The target is a VOC domain-containing protein: MKKVTGIGGIFFKCKNPIEIKNWYKTHLGFDTDAYGTNFEWRQADHPEQKGFSQWSPATEQSEIFKDSKRDFIINYRVENLEKLVDQLAKEGVEILDEIAAFEYGKFVHILDMEGNKVELWEANDLEYDKIVEGRTK

Starting nanobody, numbered sequentially along the chain: QVQLVETGGGLVQAGGSLRLSCATSGFTLRLYAGGWYRQAPGKERELVASITSLGKTNYADSVKGRFTISRDNAKNTISLEMNSLKPDDTAVYYCNIKGSSLFPLENWGQGTQVTVSS

In silico complex, binder last:
Amino acid sequence: MKKVTGIGGIFFKCKNPIEIKNWYKTHLGFDTDAYGTNFEWRQADHPEQKGFSQWSPATEQSEIFKDSKRDFIINYRVENLEKLVDQLAKEGVEILDEIAAFEYGKFVHILDMEGNKVELWEANDLEYDKIVEGRTK
Amino acid sequence: QVQLVETGGGLVQAGGSLRLSCATSGFTLRLYAGGWYRQAPGKERELVASITSLGKTNYADSVKGRFTISRDNAKNTISLEMNSLKPDDTAVYYCNIKGSSLFPLENWGQGTQVTVSS
Repeated sequence: MKKVTGIGGIFFKCKNPIEIKNWYKTHLGFDTDAYGTNFEWRQADHPEQKGFSQWSPATEQSEIFKDSKRDFIINYRVENLEKLVDQLAKEGVEILDEIAAFEYGKFVHILDMEGNKVELWEANDLEYDKIVEGRTK
Repeated sequence: QVQLVETGGGLVQAGGSLRLSCATSGFTLRLYAGGWYRQAPGKERELVASITSLGKTNYADSVKGRFTISRDNAKNTISLEMNSLKPDDTAVYYCNIKGSSLFPLENWGQGTQVTVSS
């Protein structure tokens, strides 16, 4: 079973997300919206299929940082979240919550050995594409 | 401006029914999970029922078979149908929505009082 297939997002703490998004727009050419930006790419083994990685500045109070001692969260894309969670539980990996399901995929959070909170996302890229169409790239 | 507004609370006799409604605005409801919570005086806020963005429901043991959570994404509402009410159901009921990291929003309504008389 292939577990991780890519990066689905990077979320980092900011005092003022609006100001930092403007900085990246001005100096690095980012096209941002309320959530940050989405980078679109093509999957190596299925090059006609889109994949997405979100870049997201977030306030220090954002719930995504709950249970984390770090200023960032990395989201890893996975193929089969339920199977992976079952295996991780057997391996003694700390799983922070239950799988949350949305139209655009399923999410769960784990801790690594250094206490970094990790988000795992079984993406539904077809539905996600429809939702983010016209959003940043 | 994200808003959640609860309605439908009130005074009802034991065994009666009420339907709570949570009107949402300022965001796309279908992208979010919803829930109803309650808090009685002197107690912690507790989950009553939840509904995922895909419509899967979950219920606290104390309300299973009596309460039904539903959502109407076209009308931007999350509802709680409460049947066979008991005095122990007396509480302020709060509507909540919660998104993923990709659509990060968590918000609460101001609550609606439900009082069940014996």

All structures and binding outcomes described here are computed predictions, and none has been tested by experiment.

## Trial 1: positions 32 and 98

The binder bearing Y32->F in CDR1 and K98->I in CDR3 is predicted to underperform the starting design, which serves as the reference until a variant improves on it. Position 32 grazes target Y35 and F102 before and after, while position 98 gives up a marginal contact with target E63. Binder L102 gains a backbone hydrogen bond to target Q54. Removing a positive charge near E63 may contribute to the decline, but the two mutations cannot be separated.

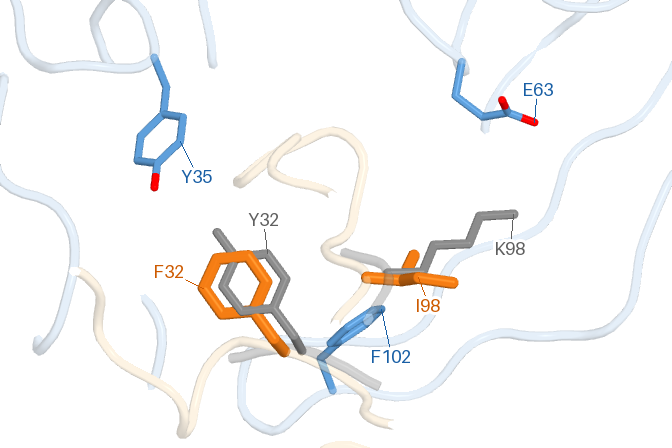
Y32->F and K98->I, with old side chains in gray, new ones in orange, and target Y35, E63 and F102 in blue. The close-ups each come from a single predicted structure, whose polar contacts are dashed; the text follows the consensus of the predictions, so the two can differ.

## Trial 2: position 54

L54->K in CDR2 appears binding-neutral in the model and is not retained. Lysine lies against target F102 and E103 as leucine does, probably through its aliphatic stem, but forms no salt bridge with the glutamate.

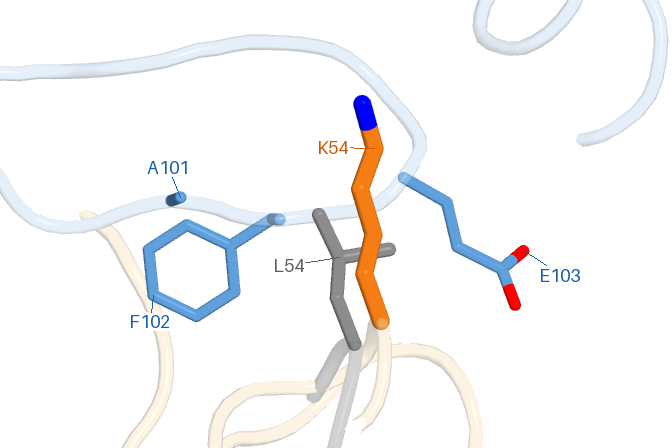
L54->K beside target A101, F102 and E103.

## Trial 3: position 103

With F103->L in place in CDR3, the binder is predicted to match the reference, which stays unchanged. Leucine keeps the contacts with target Y35, Y104 and I131 but no longer reaches Y128. Binder L102 loses its packing against target Y104, while binder S53 gains a hydrogen bond to the target A101 backbone. An aromatic ring thus seems dispensable at 103.

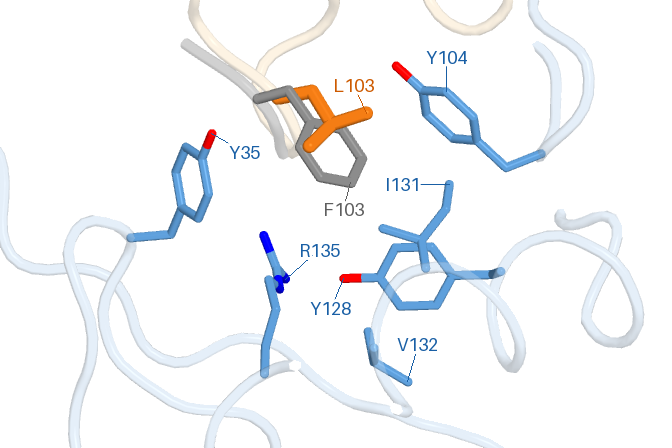
F103->L among target Y35, Y104, Y128 and I131.

## Trial 4: position 53

In the S53->G variant, the binder's predicted hold on the target is stronger. This CDR2 position exchanges packing against target F102 for a backbone-to-backbone hydrogen bond with target A101, and binder R30 settles against target E103. Having no side chain, glycine plausibly lets the two main chains pair more easily. The variant becomes the reference.

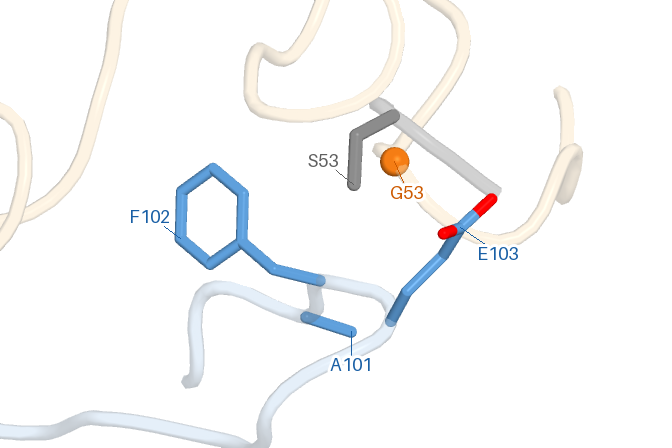
S53->G next to target A101, F102 and E103.

## Trial 5: positions 52 and 98

Against the reference, the variant with T52->F in CDR2 and K98->A in CDR3 loses on predicted affinity. Threonine only brushes target A101, whereas phenylalanine rests on target A100, and the hydrogen bond between binder G53 and A101 disappears. Position 98 remains at the edge of target F102. The bulky ring may disturb the backbone pairing, although removal of the lysine could also matter. Neither mutation is kept.

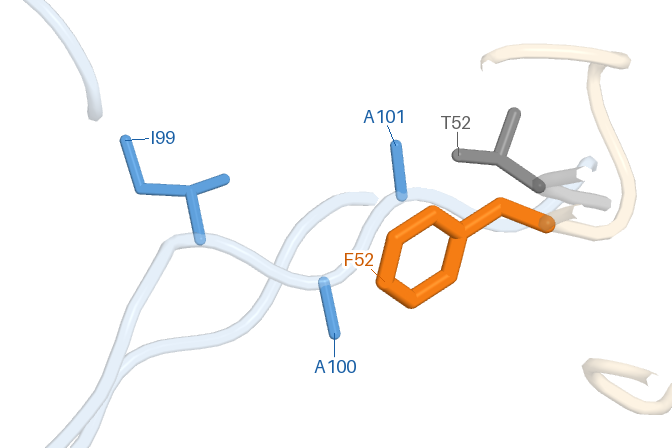
T52->F alongside target I99, A100 and A101.

## Trial 6: positions 100 and 103

The binder bearing S100->Y and F103->G, both in CDR3, is predicted to fall far short of the reference and is discarded. S100 nestles against target F102, Y104 and F107 and hydrogen-bonds to Y104; tyrosine loses Y104 and extends to target A100 and H109. G103 gives up the phenylalanine's packing against target Y35, Y104, Y128 and I131. The binder shifts, and its S101 separates from target F11 and E119. New contacts, including a salt bridge from binder K56 to target E98, apparently do not compensate.

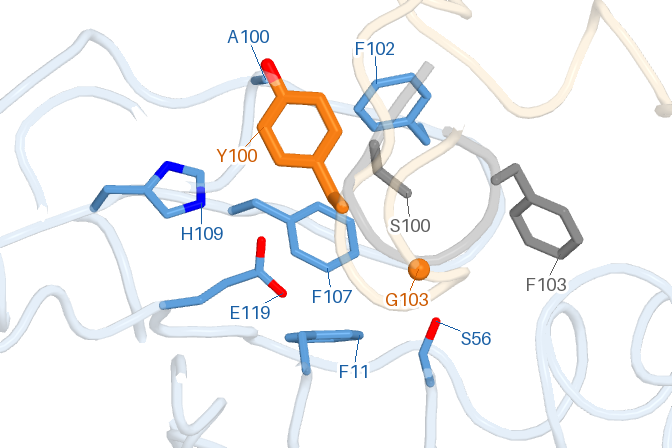
S100->Y and F103->G with target F11, A100, F102, F107 and H109.

## Trial 7: positions 58 and 103

Together, N58->D in CDR2 and F103->K in CDR3 appear to help modelled binding, and both enter the reference. Neither residue at 58 contacts the target persistently. K103 retains packing against target Y35, Y104 and I131 but not Y128. Binder L54 and K98 gain packing against target A101 and E63, respectively, while binder L31 loses its backbone hydrogen bond to Y104. These mixed changes do not clearly explain the gain or assign it to either mutation.

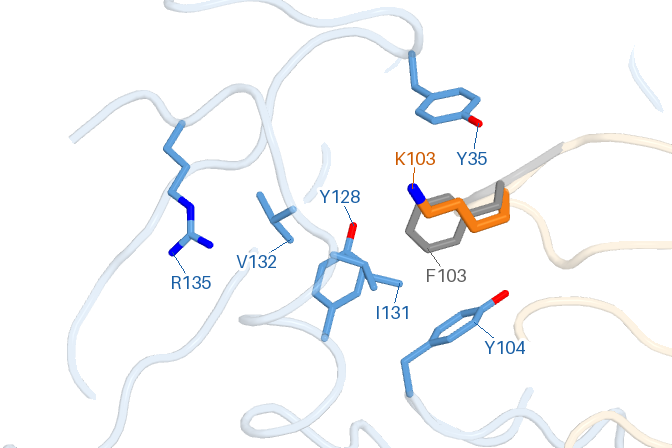
F103->K among target Y35, Y104, Y128 and I131.

## Trial 8: position 31

With L31->V in place in CDR1, the binder is predicted to underperform the reference, so leucine stays. Both residues contact target Y104 and I131, but binder K103 loses its packing against Y104. The shorter, beta-branched valine may fill this shared hydrophobic patch less well.

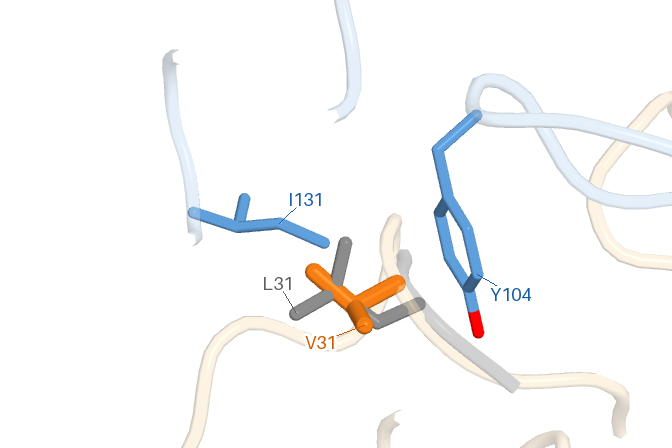
L31->V beside target Y104 and I131.

## Trial 9: positions 99 and 100

In the CDR3 variant with G99->S and S100->D, the predicted hold on the target is far weaker. In the reference, which is retained, G99 skims target F102 and S100 sits against the target's aromatic F102, Y104 and F107. The variant cannot be placed reliably, so its contacts are unknown. Burying a carboxylate among these rings could be costly, as could losing glycine's backbone freedom.

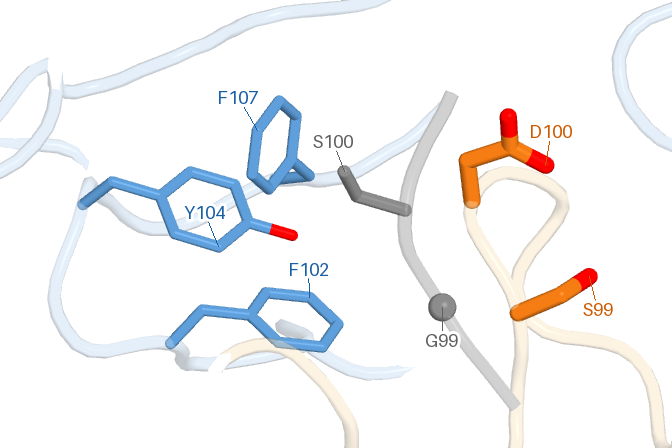
G99->S and S100->D, superimposed on the earlier design's pose, with target F102, Y104 and F107.

## Trial 10: positions 100 and 102

Against the reference, the CDR3 variant with S100->G and L102->M loses heavily on predicted affinity and is dropped. Methionine meets the same target residues as leucine: F11, Q54, Y104, F107, W121 and Y128. Glycine forfeits the serine's close packing and its hydrogen bond to target Y104. This suggests a cost at 100, although a poorer fit of the flexible methionine is not excluded.

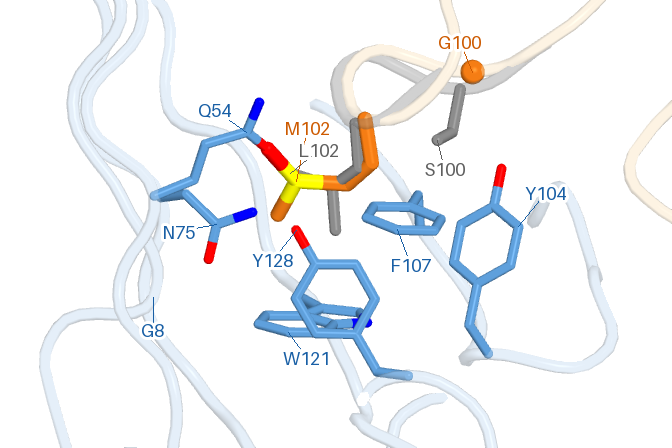
S100->G and L102->M with target Q54, Y104, F107, W121 and Y128.

## Trial 11: positions 31 and 101

The binder bearing L31->F in CDR1 and S101->L in CDR3 is predicted to underperform the reference by a wide margin. F31 keeps the contacts with target Y104 and I131 and restores the backbone hydrogen bond to Y104. L101 still touches target F11 and adds I64 and I73, but replaces the hydrogen bond to target E119 with simple packing. The salt bridge from binder K98 to target E63 is also lost. Pressing a nonpolar group against a carboxylate is a plausible penalty, though F31 may contribute. Neither mutation is retained.

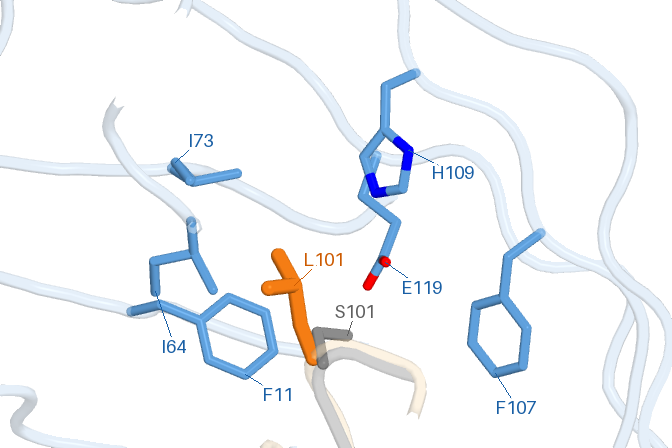
S101->L among target F11, I64, I73 and E119.

## Trial 12: positions 99 and 101

The CDR3 pair G99->S and S101->R appears to hurt modelled binding severely and is not carried forward. No dependable binding geometry emerges, so contacts cannot explain the result. Arginine may be too large for the space that serine occupies by target F11 and E119, despite its complementary charge. However, G99->S is shared with trial 9 and could underlie both results.

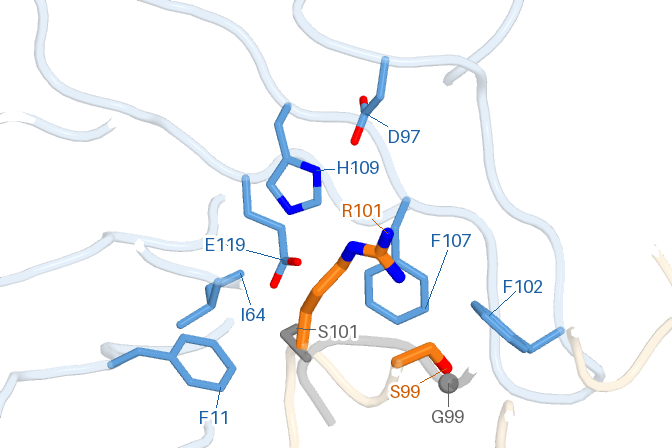
G99->S and S101->R with target F11, I64, F102 and E119.

## Trial 13: positions 52 and 103

With T52->N in CDR2 and K103->R in CDR3, the binder is predicted to outperform the reference, and replaces it. N52 touches target A101 more lightly than threonine does. R103 keeps packing against target Y35 and I131, loses Y104, and adds a hydrogen bond to the I131 backbone. The longer reach of the guanidinium group may account for the gain, although neither mutation is tested alone.

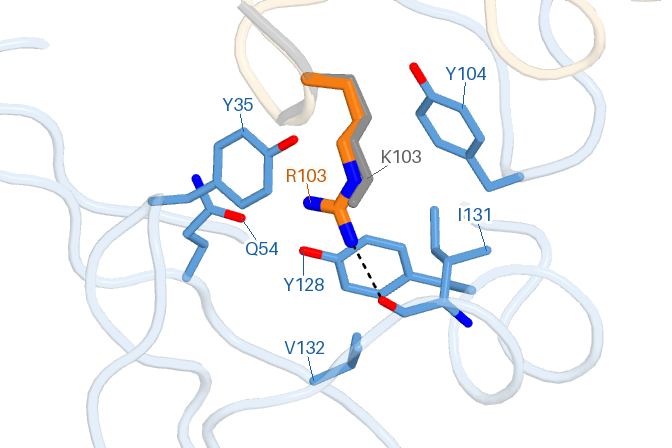
K103->R near target Y35, Y104 and I131.

## Trial 14: positions 30 and 102

In the variant with R30->F in CDR1 and L102->I in CDR3, the predicted hold on the target is much weaker. F30 still lies against target E103 but cannot reproduce the arginine's salt bridge. I102 remains in the largely aromatic pocket but loses target F11, perhaps because it branches closer to the backbone. Either loss could be important, and the reference stands.

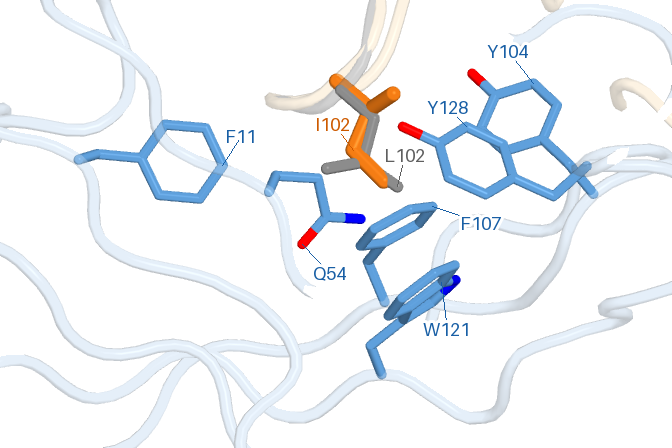
L102->I among target F11, Q54, Y104, F107, W121 and Y128.

## Trial 15: positions 99 and 100

Against the reference, the CDR3 variant with G99->N and S100->R loses by a large margin on predicted affinity and is discarded. Its position on the target is too uncertain to assign contacts. A long, charged residue may not fit where serine meets target F102, Y104 and F107, and replacing the glycine may distort the loop.

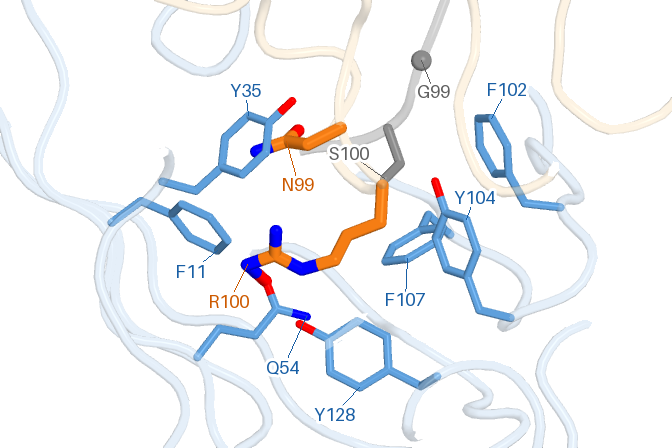
G99->N and S100->R with target Y35, F102, Y104 and F107.

## Final design and interface preferences

The best design comes from trial 13 and is predicted to bind far better than the start, with a confidently modelled interface. It carries T52->N, S53->G, N58->D and F103->R.

Final sequence: QVQLVETGGGLVQAGGSLRLSCATSGFTLRLYAGGWYRQAPGKERELVASINGLGKTDYADSVKGRFTISRDNAKNTISLEMNSLKPDDTAVYYCNIKGSSLRPLENWGQGTQVTVSS

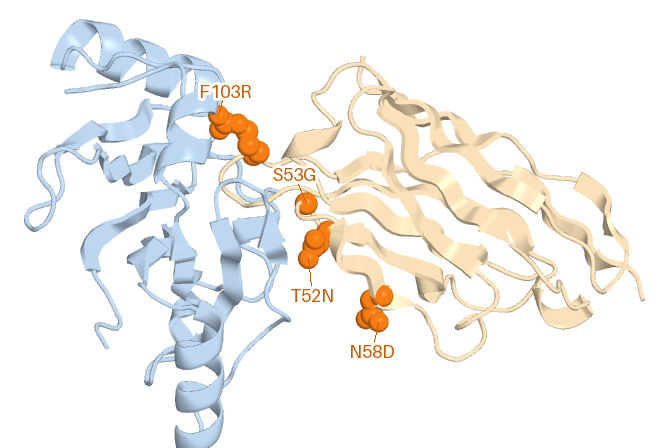
The final complex, with the target in pale blue, the binder in pale orange and side chains that differ from the start as orange spheres.

The predictions favor an interface centered on binder residues 100–102 in CDR3. Small hydroxyl-bearing side chains suit 100 and 101, where serines hydrogen-bond to target Y104 and E119, respectively. Leucine at 102 fills the pocket lined by target F11, Q54, Y104, F107, W121 and Y128. Every variant altering G99, S100, S101 or L102 fares far worse, although each carries two mutations. Binder position 103 is more permissive: it appears to need enough side chain to lie against target Y35 and I131, and arginine adds a hydrogen bond there.

Around this core, the predictions favor leucine over valine at binder position 31, against target Y104 and I131, and glycine at 53 for backbone pairing with target A101. Binder position 54 accepts leucine or lysine. Binder R30 and K98 supply positive charges opposite target E103 and E63. The changes best avoided, by inference, are removing those charges, replacing G99, adding bulk at 52, 100 or 101, placing a charge at 100, reshaping L102, and trimming 100 or 103 to glycine.